A tryptophan in a surface loop of MliC, a membrane-bound lysozyme inhibitor from Fulvimonas soli, marked the site addressed by this 115-residue nanobody. The structures and the effects of mutations all came from computation, and none was measured in an experiment.

The target sequence: MSAARRMPRGAALLAAVFAIAGCRHRASLEMTPSNFSECGGPNVVAHVKWRASDNPDDPISIYVSSVGQPPKLWYTGAHSGELDTGPWMSDGATLLLQDARGKVLARRTMTSTDCPPGAPVAGH

The starting nanobody: EVQLVESGGGLVQTGDSLRLSCAASGSTIGHAPAAWFRQAPGKQRELVARVGFMGSTDYADFAKVRFTISRDTAKQTVYLQMSSLRPEDTAVYYCAVVKRGRVYWGQGTQVTVSS

Predicted starting complex, target first:
């Protein structure tokens, strides 16, 4: 009979901690702003920061998608970094961070609010 | 609320060119995804062309060579340039814009191509 039946609770706790750490994905995708008021216009430039934790030797891709459109490649390169978008980030634009195999590691969607009536009209 | 008004339709001859306009009012649309659809009598509405946030475009097979979608964000207007028109292009053309998870439609503009 193996000693496995008599394992101390400390060993089980170590195994649980080890299993939790081994199963977590640490990818991140940040977009600033993630929401905005359209009183300054319907579009913004967003600052995007990413970090992929799976296969750090493989390049990543960031796609832009929306309802009714196929995803379009925006960036491919380093497993971590930061970059500004063009001035086309608007309501519903969704960034998809993918690994080299096409697995979506993270996503972020831009949202906006309408400018209330009587607010100043955005200049150009 | 987004309001869309299509214009530029009419009666033309085979081989003519025509530019449709879709003017947005109410809320601004900026770089919001937009598309042109068409519906011929007795047919289902079908995609013609679409333009995305970054300006990328996609076309139905019948439109790839002869039609061009474009957008002027300063004028809040989406265009469909149609060339080498054929009788089969006869339809009501609709503009669509996606904003806040909703699809907004114009009332359409008629294009009729005589042989």
């Amino acid at each position: 009979m193996s000693a496995a039946r008599r394992m101390p609770r400390g060993a089980a706790l170590l195994a649980a901690v080890f299993a939790i750490a081994g199963c977590r994905h640490r990818a991140s995708l940040e977009m600033t702003p993630s929401n905005f008021s359209e009183c300054g216009g319907p579009n913004v430039v967003a600052h995007v920061k990413w970090r992929a934790s799976d296969n750090p030797d493989d390049p990543i891709s960031i796609y832009v998608s929306s309802v009714g459109q196929p995803p379009k490649l925006w960036y491919t390169g380093a497993h971590s970094g930061e970059l500004d978008t063009g001035p086309w980030m608007s309501d519903g634009a969704t960034l998809l961070l993918q690994d080299a195999r096409g697995k979506v590691l993270a996503r972020r969607t831009m949202t906006s609010t309408d400018c209330p009536p009587g607010a100043p009209v955005a200049g150009h | 609320e987004v309001q869309l008004v299509e214009s530029g339709g009419g009666l033309v001859q085979t081989g003519d060119s025509l530019r449709l306009s879709c003017a947005a009012s109410g809320s601004t649309i900026g770089h919001a995804p937009a598309a042109w659809f068409r519906q011929a009598p007795g047919k289902q509405r079908e995609l013609v062309a679409r333009v995305g946030f970054m300006g990328s475009t996609d076309y139905a097979d019948f439109a790839k060579v002869r039609f061009t979608i474009s957008r002027d964000t300063a004028k809040q207007t989406v265009y469909l340039q149609m060339s080498s028109l054929r009788p089969e292009d006869t339809a009501v053309y609709y503009c669509a814009v996606v904003k806040r998870g909703r699809v907004y439609w114009g009332q359409g503009t008629q294009v009729t191509v005589s042989s």

Residues are numbered sequentially along each chain, without an antibody numbering scheme. At the start, the binder's H31 (CDR1) and M54 (CDR2) packed against that tryptophan, the target's W88, while K99 and R100 (CDR3) paired with the target's acidic E38 and D114. Each design added mutations to the best one so far, the incumbent.

Should the binder carry T28→L in CDR1 and F53→M in CDR2, its affinity was predicted to rise. L28 lay against the target's P42, as threonine had. F53 had touched the target's V64, S66, S90, G92 and A93, whereas M53 settled against W88 and A93. A flexible methionine may have suited this nonpolar patch, though leucine could also have helped. The design became the incumbent despite losing hydrogen bonds from S27 and V51 and the salt bridge from K99 to the target's D114.

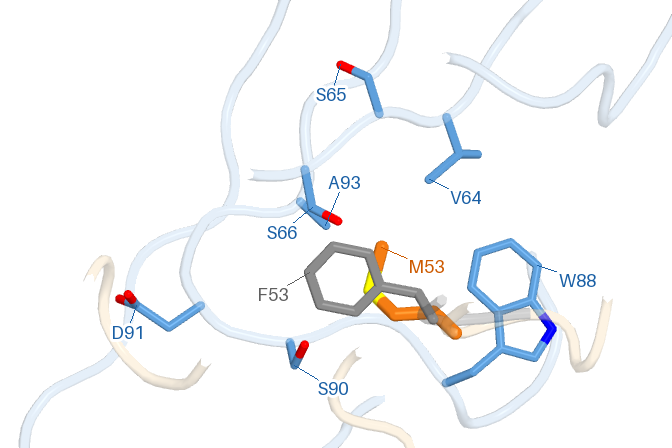
F53→M near the target's V64, W88 and A93, with the old side chain gray, the new one orange and target residues blue. Dashes in these pictures mark polar contacts in a single prediction; the text goes by what most predictions agree on, which may be fewer bonds.

When introduced together, L28→T and D58→E (CDR2) impaired predicted binding. Threonine still met the target's P42, but where D58 had formed a salt bridge with the target's K72, E58 only grazed P70. Losing that charge pair may have contributed, and the incumbent stayed.

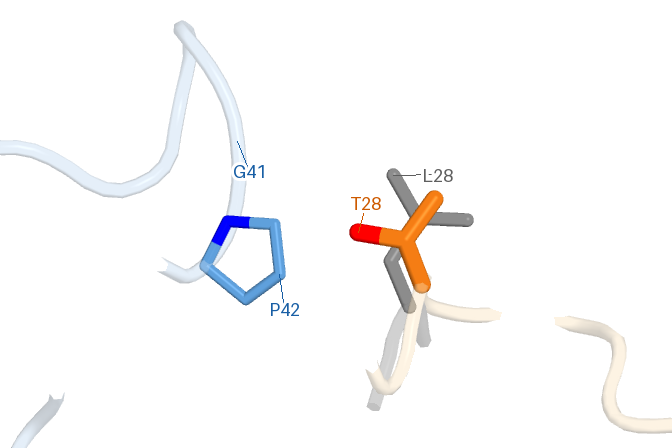
L28→T beside the target's G41 and P42.

The variant with R50→Q and M53→S, both in CDR2, fell far below the incumbent in predicted binding, and could not be placed reliably on the target. R50 had hydrogen-bonded to the backbone of the target's G68 and rested on Q69 and P70. Serine was probably too small and polar to replace M53 against W88, but either mutation could have been responsible.

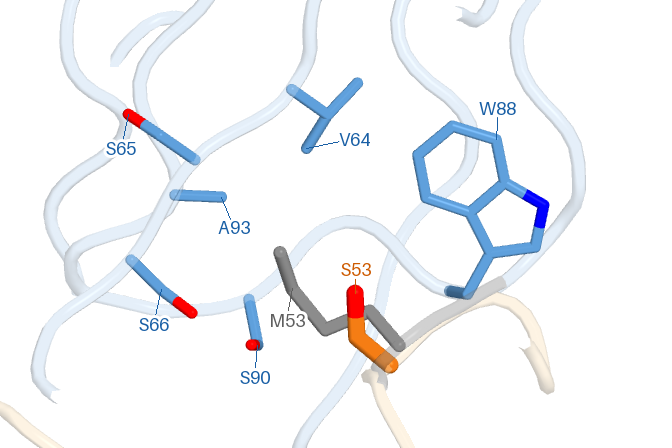
M53→S laid onto the earlier pose, near the target's V64, W88 and A93.

In the presence of L28→T and M54→I, modelled binding appeared greatly diminished, with no trustworthy pose. M54 had reached among the target's V64, K72, W74 and W88. Isoleucine is also hydrophobic, but it is shorter and branches near the backbone, so shape may have mattered, along with the loss of L28 at the target's P42.

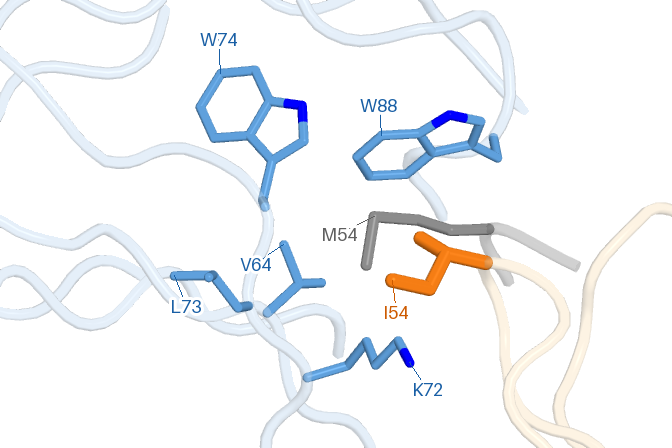
M54→I among the target's V64, K72, W74 and W88.

With V51→D alone in CDR2, affinity was expected to fall sharply, and the complex became uncertain. V51 had scarcely touched the target's Q69, so contacts did not explain this. Perhaps the valine supported the nanobody's own fold, where a charge would be costly.

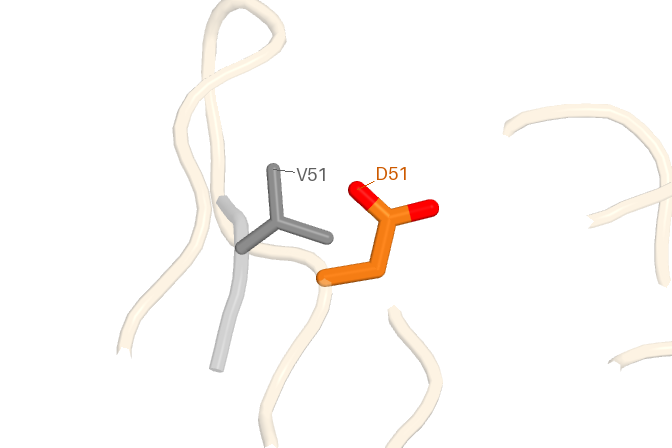
V51→D, with no target residue close enough to be drawn.

Introducing H31→Y and R100→I severely impaired predicted binding and left no dependable pose. H31 had packed on the target's N43 and W88, with a backbone hydrogen bond to N43. R100 had formed salt bridges with the target's E38 and D114 and hydrogen bonds with S112. Isoleucine could supply none of that polar chemistry, making it a likely culprit, though tyrosine was not tested separately.

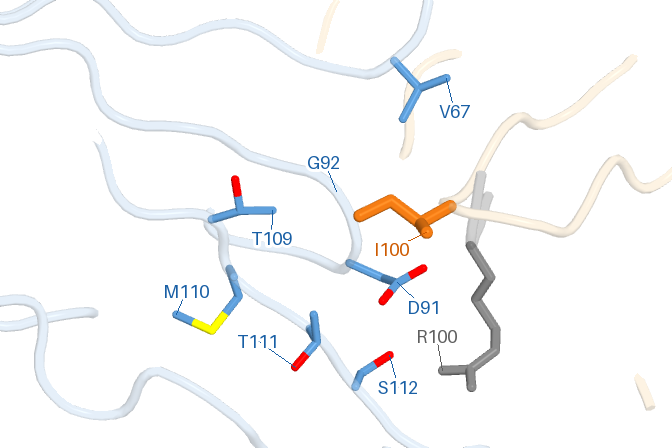
R100→I near the target's D91 and S112.

The design combining H31→F, M54→E and D58→E outperformed the incumbent in predicted binding. F31 kept the histidine's contacts and added the target's P87, a natural partner for an aromatic ring. E54 gave up V64 and W74 but still lay along K72 and W88, and hydrogen-bonded to Q69. This time E58 preserved the salt bridge to K72. The binder's M53 also gained contact with Q69, while R50 lost its bond to G68 and R100 its packing on T113. All three mutations were carried forward, with the credit undivided.

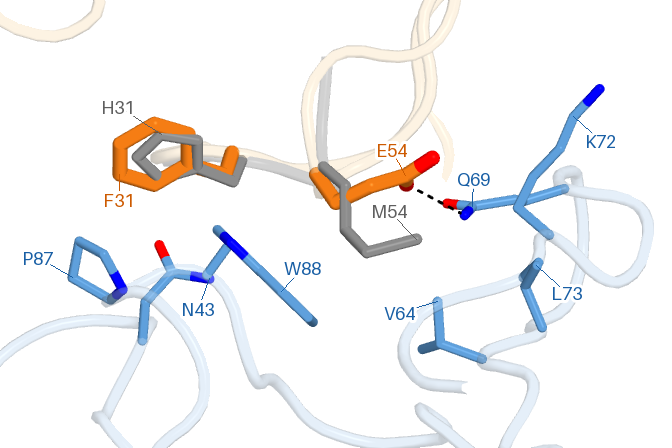
M54→E and H31→F around the target's N43, Q69, K72, P87 and W88.

With E54→N as the only mutation, computed binding appeared much weaker, and no convincing pose emerged. Asparagine is shorter than both glutamate and methionine, so it plausibly lacked the reach to lie along the target's K72 and W88. It also removed a negative charge near that lysine.

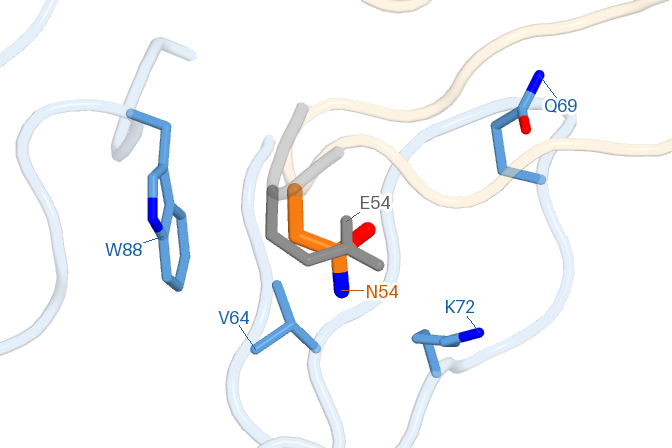
E54→N near the target's Q69, K72 and W88.

Given M53→F and E54→I, the binder was predicted to lose much of its affinity. F53 touched the target's V64, S66 and A93 but lost methionine's contacts with W88 and Q69. I54 retained only W88, giving up K72 and the hydrogen bond to Q69. R50 regained its bond to G68, yet the two bulkier-based side chains seemed to fit less well than the flexible ones they replaced.

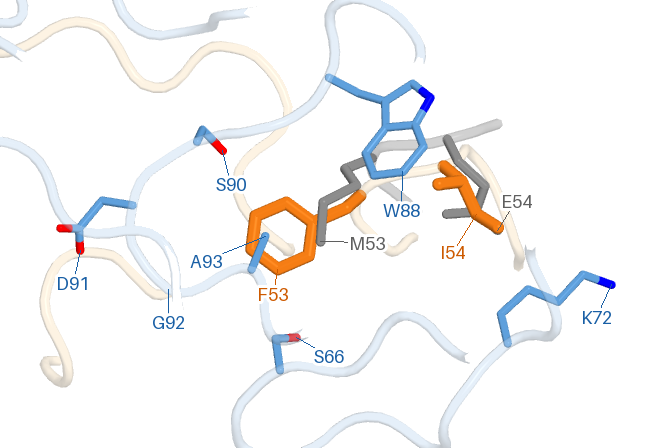
M53→F and E54→I near the target's S66, K72, W88 and A93.

Together, G30→F (CDR1), E54→M and E58→Y badly impaired modelled binding, leaving the pose unresolved. G30 had only brushed the target's P42 and N43, and a ring there may have crowded the loop. Tyrosine could not replace E58's salt bridge to K72. Methionine had already served at position 54, making it the least likely cause.

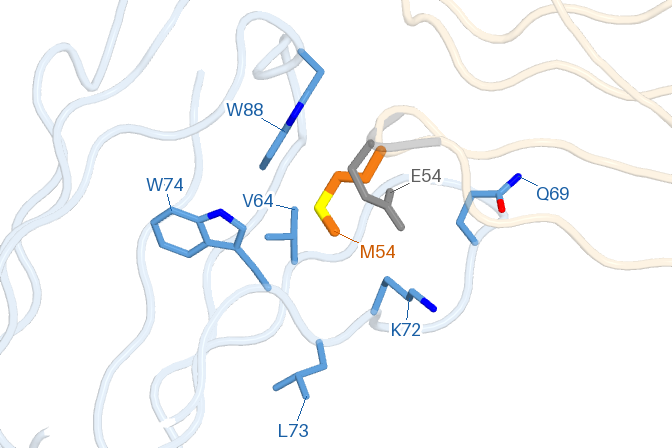
E54→M beside the target's Q69, K72, W74 and W88.

The R50→H and E54→M variant surpassed the incumbent in predicted binding and replaced it. R50 had by then been barely touching the target's G68 and P70, whereas the compact H50 hydrogen-bonded to the G68 backbone and packed on Q69. M54 traded glutamate's hydrogen bond for renewed packing on V64 and W74, keeping K72 and W88. The binder's P33 and V98 also closed on G68, although S56 left K72. A snugger fit around that target loop may explain the pair's gain.

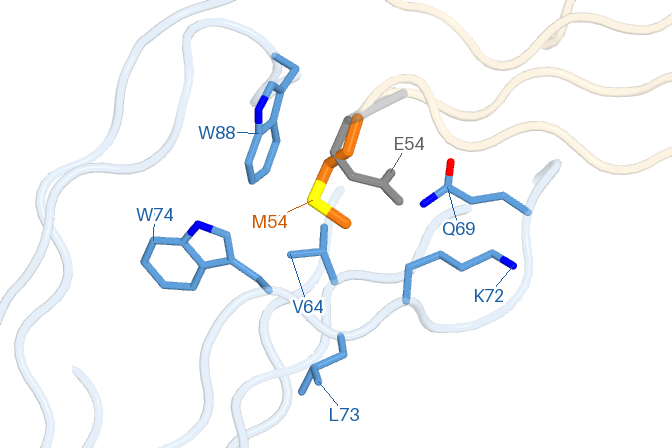
E54→M among the target's V64, K72, W74 and W88.

In the presence of K99→R, predicted binding appeared enhanced, and this design became the incumbent. Both side chains formed a salt bridge with the target's E38, so the contacts alone did not account for the difference. Arginine's broad, flat charged group may have met the carboxylate with better geometry.

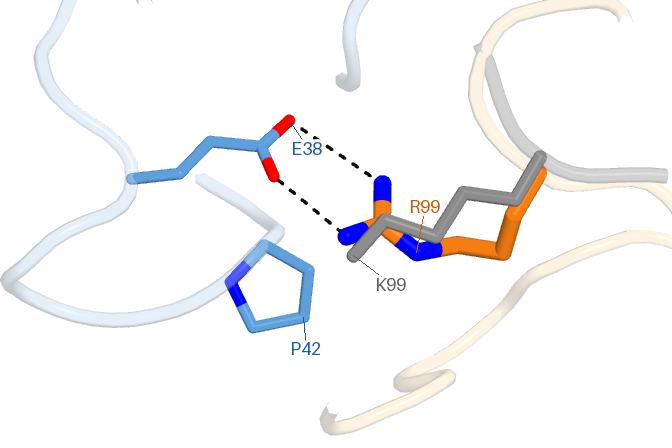
K99→R beside the target's E38 and P42.

Should the binder carry P33→A (CDR1) and R99→K, its affinity was expected to drop steeply, and the model offered no secure pose. P33 had rested on the target's G68 and Q69, and alanine would provide less surface and less backbone rigidity. Reversing the arginine gain at E38 probably added to the loss.

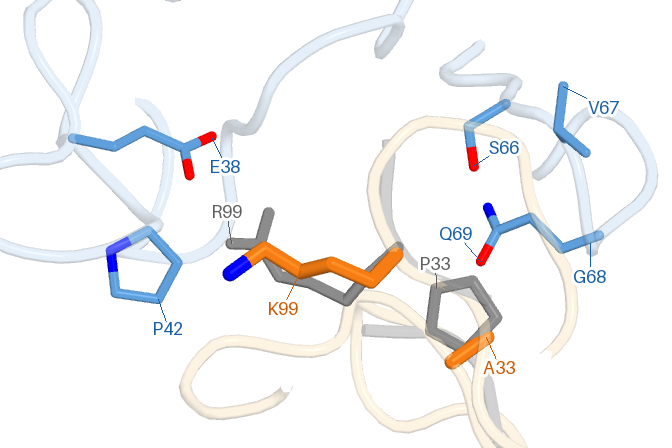
P33→A and R99→K laid onto the earlier pose, near the target's E38, G68 and Q69.

Restoring three starting residues through L28→T, F31→H and R99→K greatly impaired predicted binding. T28 still met the target's P42, and K99 still paired with E38. H31, however, lost the packing on P87 and the backbone bond to N43, and V98 slipped off G68. Several modest losses may have accumulated.

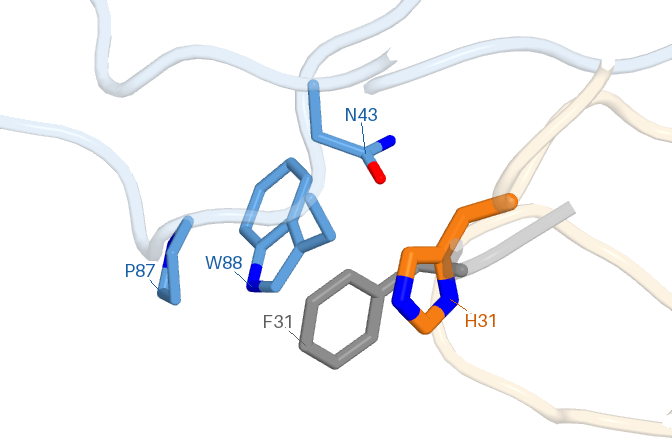
F31→H against the target's N43, P87 and W88.

The design with P33→Y, R100→Y and G101→L (CDR3) lagged far behind the incumbent in computed binding and had no reliable pose. Tyrosine may have been too large for proline's place against the target's G68 and Q69. R100's salt bridges, now to E38 and D91, were beyond an uncharged residue, and leucine added bulk where G101 had just skimmed the target's V67.

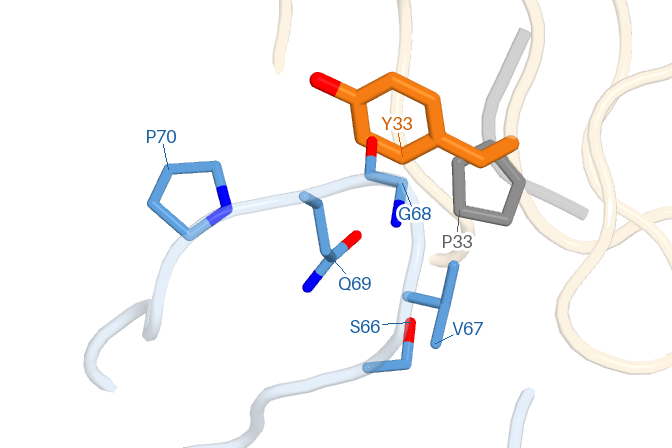
P33→Y laid onto the earlier pose, along the target's V67, G68 and Q69.

With G30→D, P33→E and R99→V, modelled binding appeared greatly reduced, and the binder's placement was uncertain. Valine removed the charge that had paired with the target's E38. The new acids, one near the target's P42 and N43 and one at G68 and Q69, had no obvious positive partner.

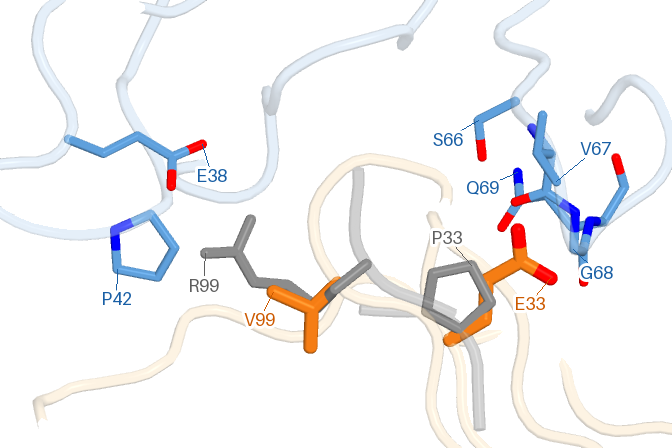
P33→E and R99→V laid onto the earlier pose, near the target's E38, G68 and Q69.

Carrying L28→I, P33→G and G101→A, the binder was predicted to bind far more weakly, again without a credible pose. The mutations near the target's P42 and V67 were chemically modest, while glycine removed the ring that had packed on G68 and Q69. That made position 33 the main suspect, although it was never mutated alone.

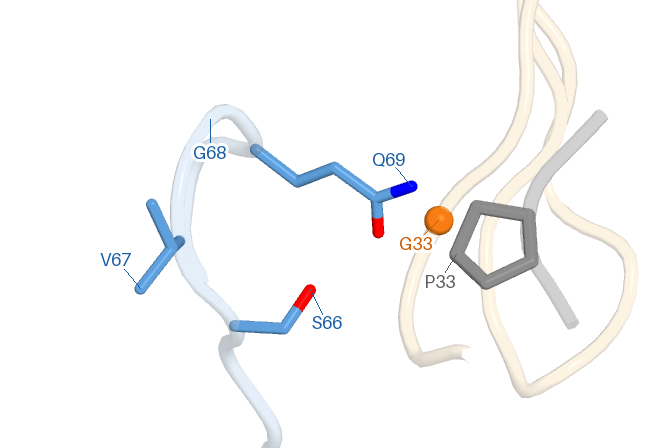
P33→G beside the target's V67, G68 and Q69.

The best design overall was therefore the one completed by K99→R, which also carried T28→L, H31→F, R50→H, F53→M and D58→E. Its modelled interface was confident, and its predicted binding was far better than the starting nanobody's.

The final sequence: EVQLVESGGGLVQTGDSLRLSCAASGSLIGFAPAAWFRQAPGKQRELVAHVGMMGSTEYADFAKVRFTISRDTAKQTVYLQMSSLRPEDTAVYYCAVVRRGRVYWGQGTQVTVSS

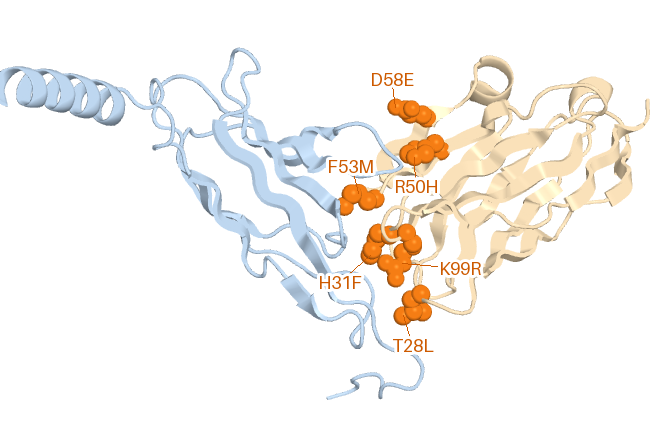
The final complex, with the target pale blue, the binder pale orange and side chains that differ from the start as orange spheres.

For this target, the predictions favored nonpolar packing around W88, from phenylalanine at binder position 31 and long, unbranched side chains at 53 and 54. Methionine served at both, and glutamate was also accommodated at 54. They favored leucine at 28 against the target's P42, with proline at 33 and histidine at 50 against G68 and Q69. Charges were best matched by an acid at 58 for the target's K72 and arginines at 99 and 100 for E38 and D91.

The clearest things to avoid, each tested alone, were aspartate at 51 and asparagine at 54. Combined mutations also argued, less directly, against isoleucine at 54, serine at 53, replacing P33 or the glycines at 30 and 101, and removing the charge at 58, 99 or 100.